The target is a Gag protein from bdelloid rotifers (Bdelloidea), and the sequence shown may represent just one of its domains.

Target sequence: MNYSSTLNSSSTQIDPALSDLRKAIVGNLIKNPKTFRGGKDDVKKWLEDIEHLLEIAHIPSNTRLDLISYSLRGDALEWYKTNRLSFTTWEIFVSSLKKLSLQIFMKKSH

The binder is a minibinder of 67 residues. Starting sequence: SEQELESLVLAATNYFVSRGQFDQIFDIIRKFLKYAKMSPEMISSLSEKFEKAGKLKEFEEVLKENN

Here is the predicted structure of the unmutated complex.
Amino acid sequence: MNYSSTLNSSSTQIDPALSDLRKAIVGNLIKNPKTFRGGKDDVKKWLEDIEHLLEIAHIPSNTRLDLISYSLRGDALEWYKTNRLSFTTWEIFVSSLKKLSLQIFMKKSH
Amino acid sequence: SEQELESLVLAATNYFVSRGQFDQIFDIIRKFLKYAKMSPEMISSLSEKFEKAGKLKEFEEVLKENN
Repeated sequence: MNYSSTLNSSSTQIDPALSDLRKAIVGNLIKNPKTFRGGKDDVKKWLEDIEHLLEIAHIPSNTRLDLISYSLRGDALEWYKTNRLSFTTWEIFVSSLKKLSLQIFMKKSH
Repeated sequence: SEQELESLVLAATNYFVSRGQFDQIFDIIRKFLKYAKMSPEMISSLSEKFEKAGKLKEFEEVLKENN
């Protein structure tokens, strides 16, 4: 059939719109990201802010893991690269990041 | 649904405005406006947030661009 049918359904337009908005949010999160270096940054507040947006945007766990590397800098980024394969879920990553931040915070003077 | 789209833009606005990333949120709002008209309630809510941030004029310009 060579005829094209035009569907003016809101639900048809909503699916592409949700996809485009999710892509725009992801793209804009990396343009000028708030960074976490592992030191004095408040890991709890940083995670709460970005987790809320990721949850509302329905960003799946694997996509969150790929995206978050753009927000990491310095020792935190190197740690992420070294341990990436161990982060099988977002929750494992969050737990591991909190442990890393605590370890850096407890870094002793000699 | 349009409610899902609006919820997503509201969450994104809260995040990006709190970080002073206005070009980023305006890009997202422009994309929303390609697919849907913003409800009067959402316009009022966003106008309040942008007014507090000193960006109400810029938000109004984005709305006019997509009429």

The site is largely helical. One stretch of the target supplies the nonpolar I14, A17, L18, L21, A24, I25 and L29, along with the polar D20 and N28. A loop carrying N32 and K34 follows, and a further helical stretch adds D49, I50, L53, I56 and A57. The starting binder covers this surface with its first two helices and the loop between them. All structures and binding outcomes described here are computed predictions, with nothing measured in a laboratory.

## Variant 1: L8E

Changing L8 to glutamate has a large negative predicted effect relative to the starting design, the initial running best. The leucine, on the binder's first helix, lies among the target's L21, I25, I56 and A57. With glutamate there, no reliable bound arrangement emerges. The likely cause is the cost of stripping water from a carboxylate and burying it among side chains that offer no polar partner.

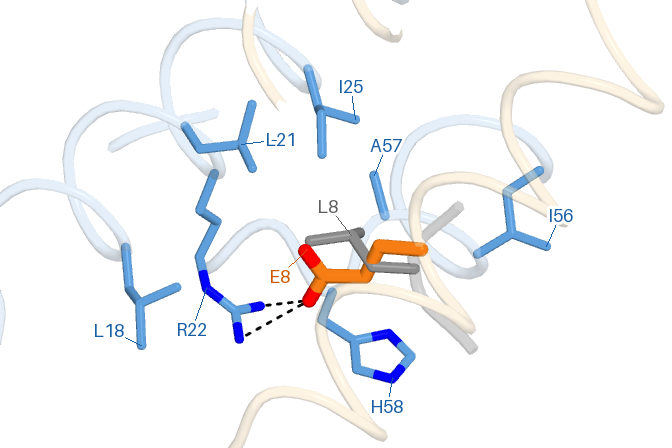
L8E is shown near the target's L21, I25, I56 and A57, with the old side chain gray, the new one orange and target residues blue. Only one of the repeated predictions is pictured each time, with dashes for its possible hydrogen bonds; the text follows the consensus of the predictions, so the two can differ.

## Variant 2: L8I and A12L

For L8I together with A12L, the predicted effect is strongly negative. The binder's L8 and A12, a helical turn apart, both touch the target's I25, and the variant cannot be placed with confidence. Both new residues are nonpolar, which points to shape: isoleucine branches closer to the backbone than leucine, and leucine needs much more room than alanine. Either could be responsible.

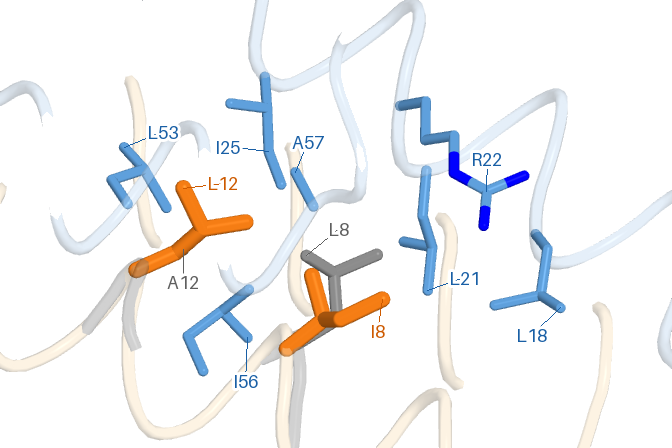
L8I and A12L are overlaid on the earlier design's pose, near the target's L21, I25, L53 and I56.

## Variant 3: I28F and Y35F

The predicted effect of I28F with Y35F, both on the second helix, is also large and negative. The binder's I28 rests against the target's A24, I25 and N28, while its Y35 lies over the target's A17 and hydrogen-bonds to D20. The variant yields no dependable complex. A ring at 28 may be too bulky, and phenylalanine at 35 lacks the bonding hydroxyl, but the two costs cannot be separated.

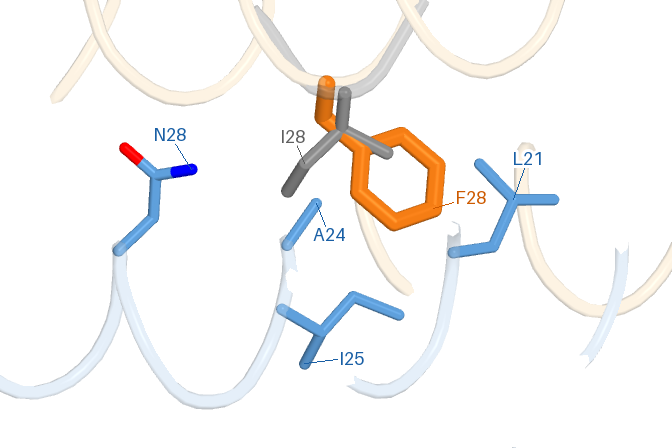
I28F is superimposed on the earlier design's pose, beside the target's L21, A24, I25 and N28.

## Variant 4: A11L and D27E

Combining A11L with D27E gives a strongly negative predicted effect. In the running best, the binder's A11 meets the target's I56, and its D27 hydrogen-bonds to the target's N28. Both changes lengthen a side chain already in contact, and the binder's position becomes uncertain. Leucine may hold the helix away from the surface, or glutamate may overshoot its partner.

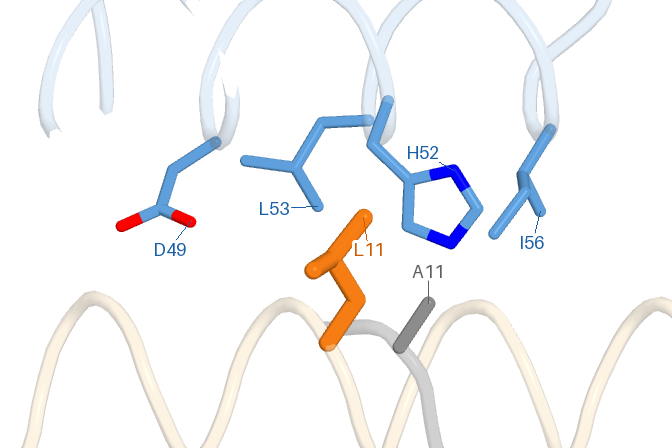
A11L is shown with the target's D49, H52, L53 and I56.

## Variant 5: L5A and Y35H

With L5A and Y35H, the predicted effect is neutral. The binder's L5 covers the target's I14, A17 and L18, whereas alanine only grazes L18 and L21. Histidine at 35 keeps the contacts with the target's A17 and D20, including the hydrogen bond, and adds P16, so a smaller polar ring appears able to replace tyrosine. The binder's R19 loses its salt bridge to the target's D49, and its K31 leaves the target's A24, at no evident net cost. The running best is unchanged.

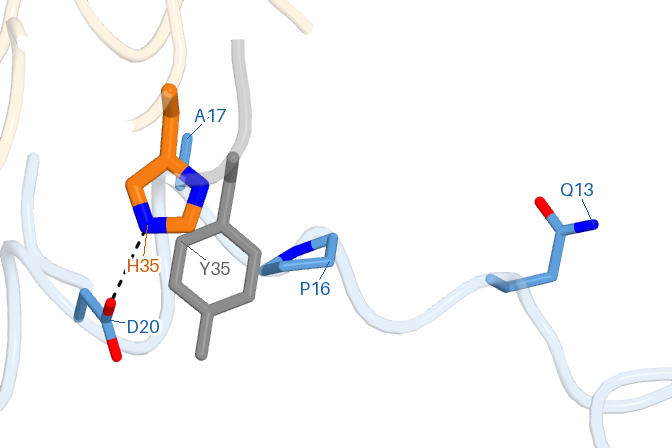
Y35H is shown beside the target's Q13, P16, A17 and D20.

## Variant 6: R19K and K31V

The pair R19K and K31V is neutral in its predicted effect. Lysine at 19 preserves the salt bridge to the target's D49 but loses arginine's contact with the target's K34. Valine at 31 reaches the target's D20 and L21 as well as A24. Elsewhere, the binder's Y15 loses the target's I50, and its D27 no longer bonds to the target's N28. Gains and losses may cancel, and neither change is kept.

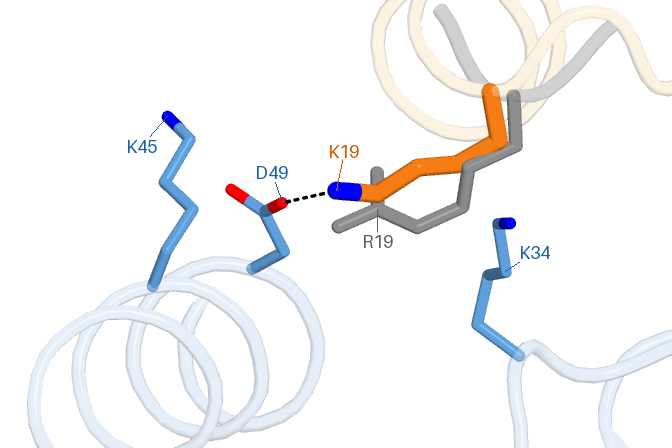
R19K is shown with the target's K34, K45 and D49.

## Variant 7: Y35V

On its own, Y35V has a negative predicted effect. Tyrosine gives the target's A17 a flat surface and its D20 a hydrogen bond, and with valine the bound position is no longer well defined. Valine is short, cannot donate a side-chain hydrogen bond and is less suited to a helix. Set beside the histidine variant, this suggests that the position needs reach and a polar group.

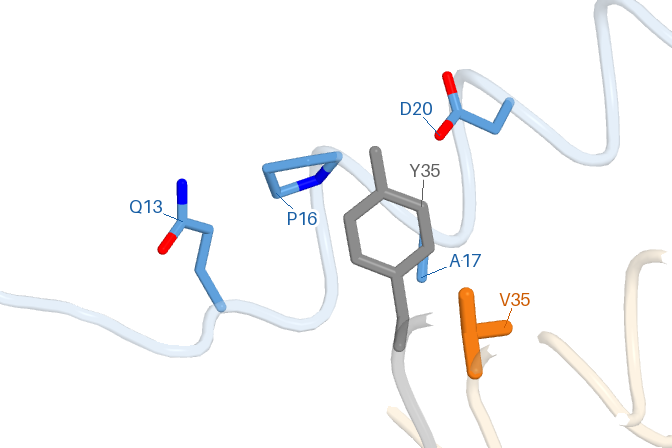
Y35V is shown near the target's Q13, P16, A17 and D20.

## Variant 8: R19N

Replacing R19 with asparagine has a positive predicted effect. Arginine, near the end of the first helix, touches the target's K34 and forms a salt bridge with D49; asparagine retains only the K34 contact. The contacts alone do not explain the gain. Possibly a long, flexible cation near the target's lysine costs more than an exposed salt bridge repays. This variant becomes the running best.

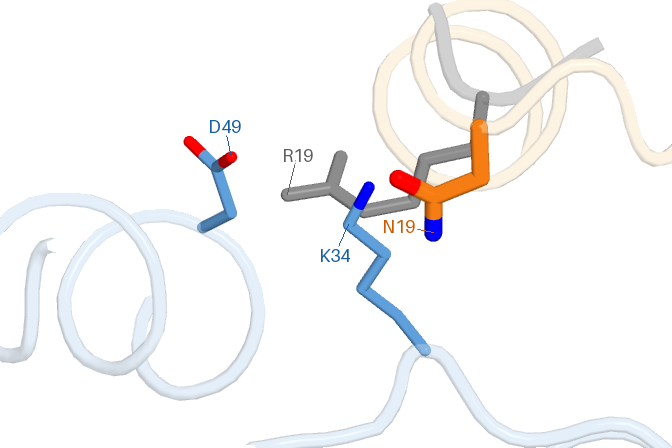
R19N is shown with the target's K34 and D49.

## Variant 9: I28V

Trimming I28 to valine leaves the prediction essentially unchanged. In the new running best, isoleucine touches the target's A24 and I25, and valine does the same. Both are nonpolar and branch next to the backbone, so the extra carbon seems to contribute little. I28 stays.

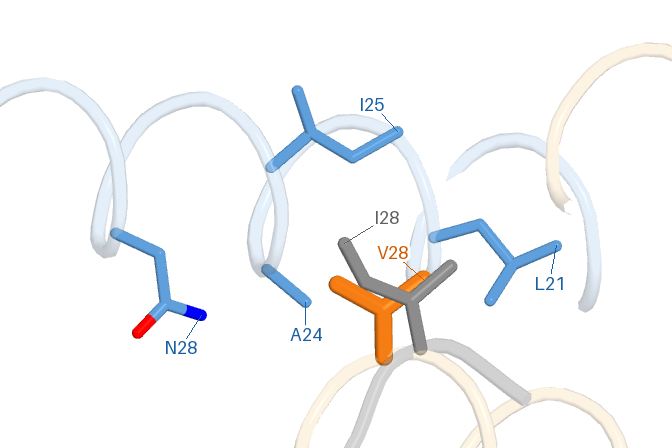
I28V is shown against the target's L21, A24, I25 and N28.

## Variant 10: F16Y and Y35L

A large negative predicted effect follows from F16Y with Y35L. The binder's F16 sits against the target's N28 and L29, but tyrosine only brushes these, I25 and L53, perhaps because its hydroxyl is hard to accommodate. Leucine at 35 keeps the target's A17 and loses D20, hydrogen bond included. The binder's A12 also parts from the target's I25, though its L5 gains I14. The result fits a need for a donor at 35, but F16Y may share the cost.

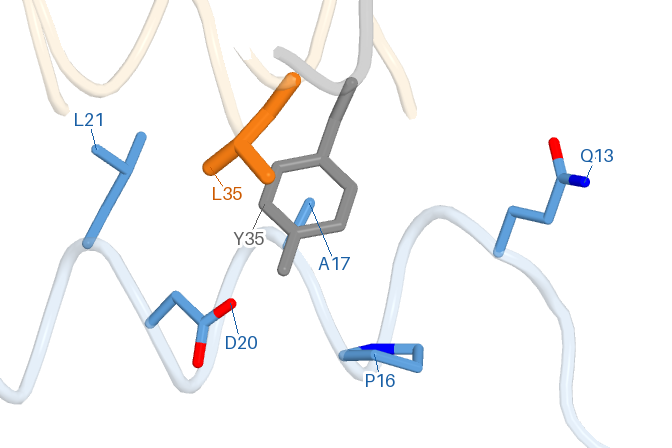
Y35L is shown with the target's Q13, P16, A17, D20 and L21.

## Variant 11: A12K and F16H

Introducing A12K and F16H produces a strongly negative predicted effect. The binder's A12 and F16 face the target's I25 and L29 respectively, and no convincing complex forms once they are replaced. A long, charged lysine and a polar ring both seem poor partners for these hydrocarbon side chains, although neither change is tested alone.

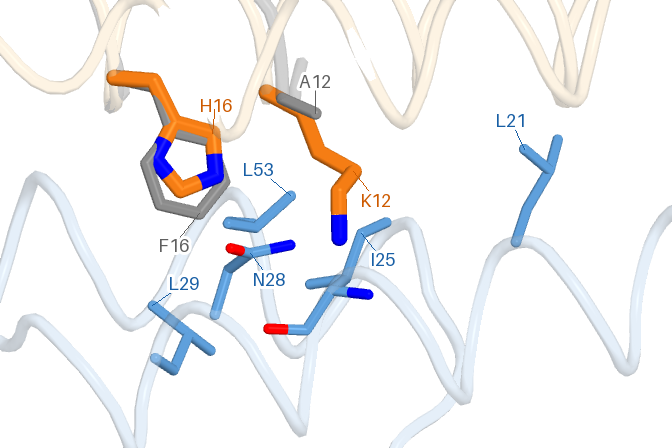
A12K and F16H are laid onto the earlier design's pose, near the target's I25, N28, L29 and L53.

## Variant 12: L5I and Y15L

When L5I accompanies Y15L, the predicted effect is negative and large. In the running best, the binder's L5 touches the target's A17, L18 and L21, and its Y15 spans the target's L29, D49, I50 and L53. The variant finds no trustworthy placement. Since position 5 accepted alanine in variant 5, loss of the broad ring at 15 is the likelier cause, though isoleucine's branching could also matter.

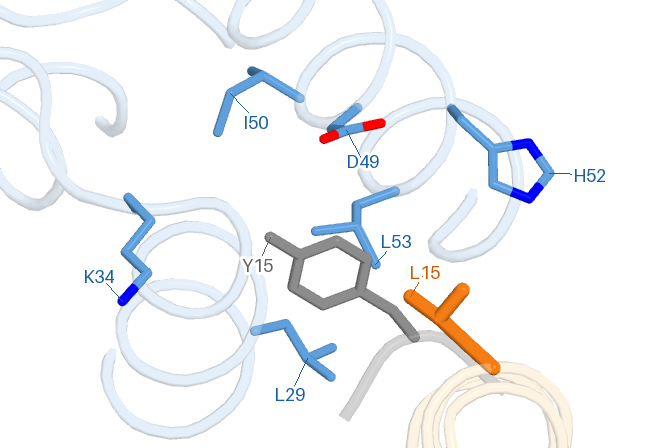
Y15L is shown among the target's L29, K34, D49, I50 and L53.

## Variant 13: N19D

For N19D, the predicted effect is neutral. Aspartate touches the target's K34 just as asparagine does, and the binder's Y15 gains contact with that lysine. No salt bridge appears despite the opposite charges. Across the residues tried at 19, a short side chain seems to matter more than a charge pair. N19 is retained.

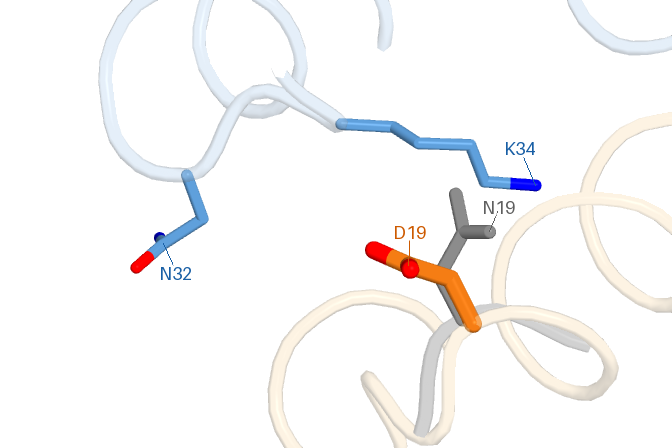
N19D is shown beside the target's N32 and K34.

## Variant 14: Y15I and Q21M

Together, Y15I and Q21M have a large negative predicted effect. Isoleucine at 15 keeps the target's D49 and L53 and adds H52, but gives up L29 and I50. In the binder's loop, Q21 hydrogen-bonds to the backbone of the target's N32; methionine loses that bond and merely skims the surface.

Neighboring contacts shift too. The binder's F16 trades the target's L29 for I25 and L53, its L8 loses A57, and its N19 gains a hydrogen bond to D49. These new contacts apparently cannot make up for those lost, and either change may be the main cause.

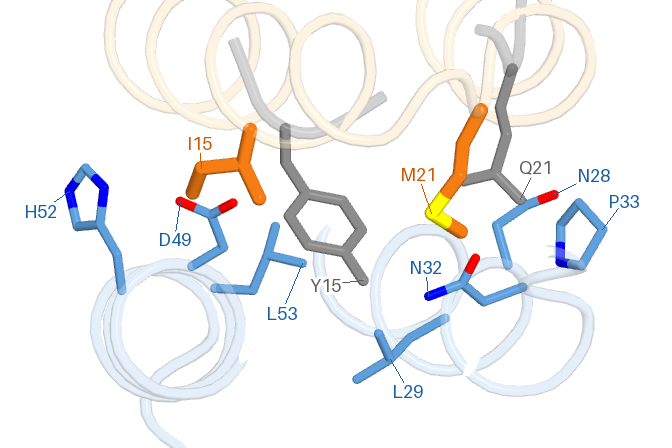
Y15I and Q21M are shown with the target's L29, N32, D49, H52 and L53.

## Variant 15: S7T and Q24E

The predicted effect of S7T with Q24E is positive. Position 7 has only marginal contact with the target's I56, whether serine or threonine. On the second helix, glutamate at 24 keeps glutamine's contact with the target's N28 and also forms a hydrogen bond to the target's N32. A carboxylate is a good acceptor for an asparagine amide, making this a plausible source of the gain, though the changes are not tested apart. Both join N19 in the new running best.

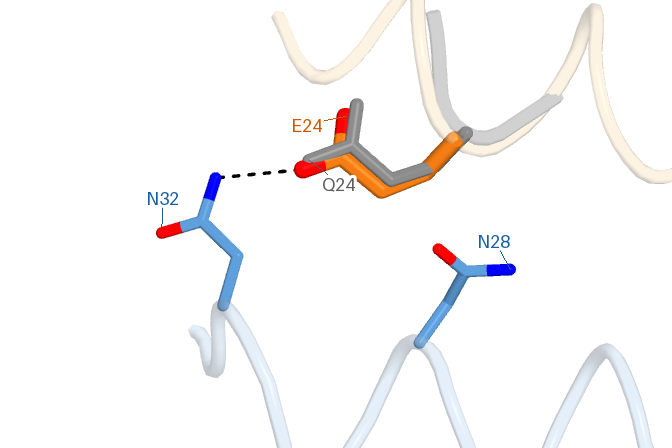
Q24E is shown with the target's N28 and N32.

## Variant 16: K31V and M38P

Pairing K31V with M38P makes no appreciable predicted difference. Valine at 31 exchanges lysine's contact with the target's A24 for D20 and L21, and the binder's L5 and V9 also reach the target's L21. Loop position 38 has no lasting contact with the target as either residue. As in variant 6, wider contact at 31 comes without a net gain, and the running best stands.

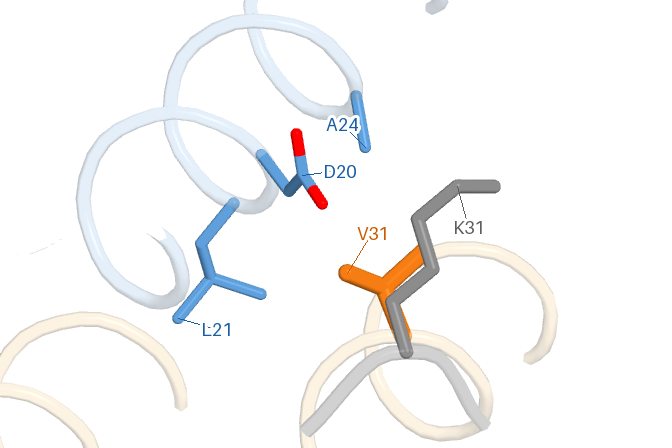
K31V is shown near the target's D20, L21 and A24.

## Variant 17: L5A

Made alone, L5A has a neutral predicted effect. Leucine's contacts with the target's I14, A17 and L18 give way to light contact with L18 and L21, while the binder's V9 now meets the target's L21. That contact may compensate, or this edge of the nonpolar patch may simply matter little. L5 is kept.

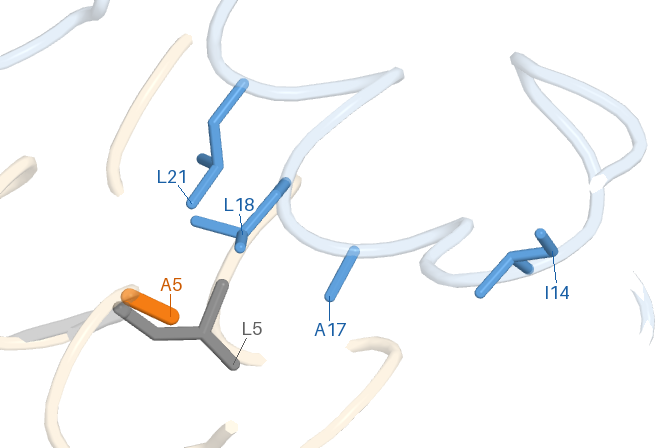
L5A is shown with the target's I14, A17, L18 and L21.

## Variant 18: Y35H

In isolation, Y35H is neutral in its predicted effect. Histidine loses tyrosine's present contact with the target's P16 but keeps A17 and the hydrogen bond to D20, and the binder's L5 picks up the target's L21. A ring bearing a donor appears sufficient here. Y35 remains.

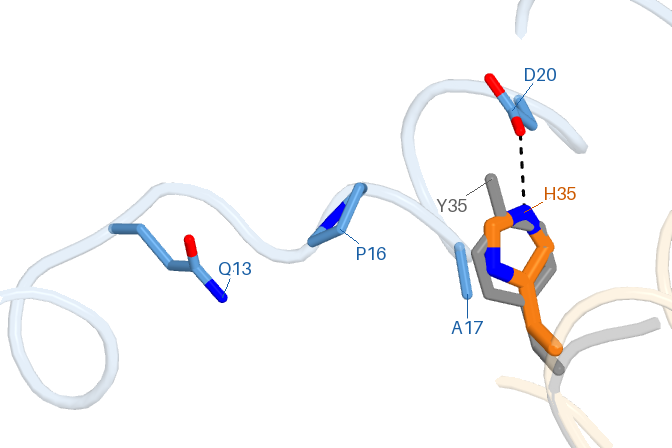
Y35H is shown alongside the target's Q13, P16, A17 and D20.

## The resulting design

The best design overall is variant 15, which carries S7T, R19N and Q24E. It is predicted to bind far better than the starting design, and its interface is modelled with confidence.

Final sequence: SEQELETLVLAATNYFVSNGQFDEIFDIIRKFLKYAKMSPEMISSLSEKFEKAGKLKEFEEVLKENN

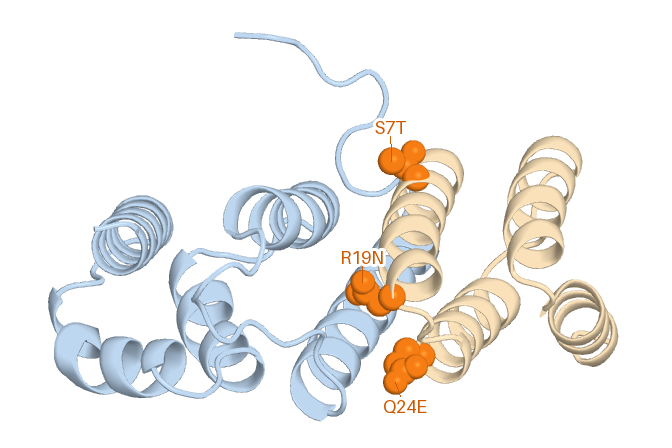
The whole final complex is shown with the target pale blue, the binder pale orange and the side chains that differ from the start as orange spheres.

The predictions favor keeping the nonpolar face of the binder's first helix closely fitted to the target's L21, I25, L29, L53 and I56. That means leucine at 8, alanines at 11 and 12, tyrosine at 15 and phenylalanine at 16. Only position 8 has a single change to support this; the rest is inferred from paired changes. On the second helix, isoleucine or valine at 28 suits the target's A24 and I25, while positions 5 and 31 allow some latitude.

Around this center, the predictions favor well-placed polar groups: tyrosine or histidine at binder position 35 for the target's D20, asparagine or aspartate at 19 beside the target's K34, and probably glutamine at 21 and glutamate at 24 for the target's N32. They argue against burying a charge in the nonpolar patch, enlarging its small residues, replacing the ring at 15 with an aliphatic side chain, or removing the donor at 35. The salt bridge to the target's D49 need not be preserved.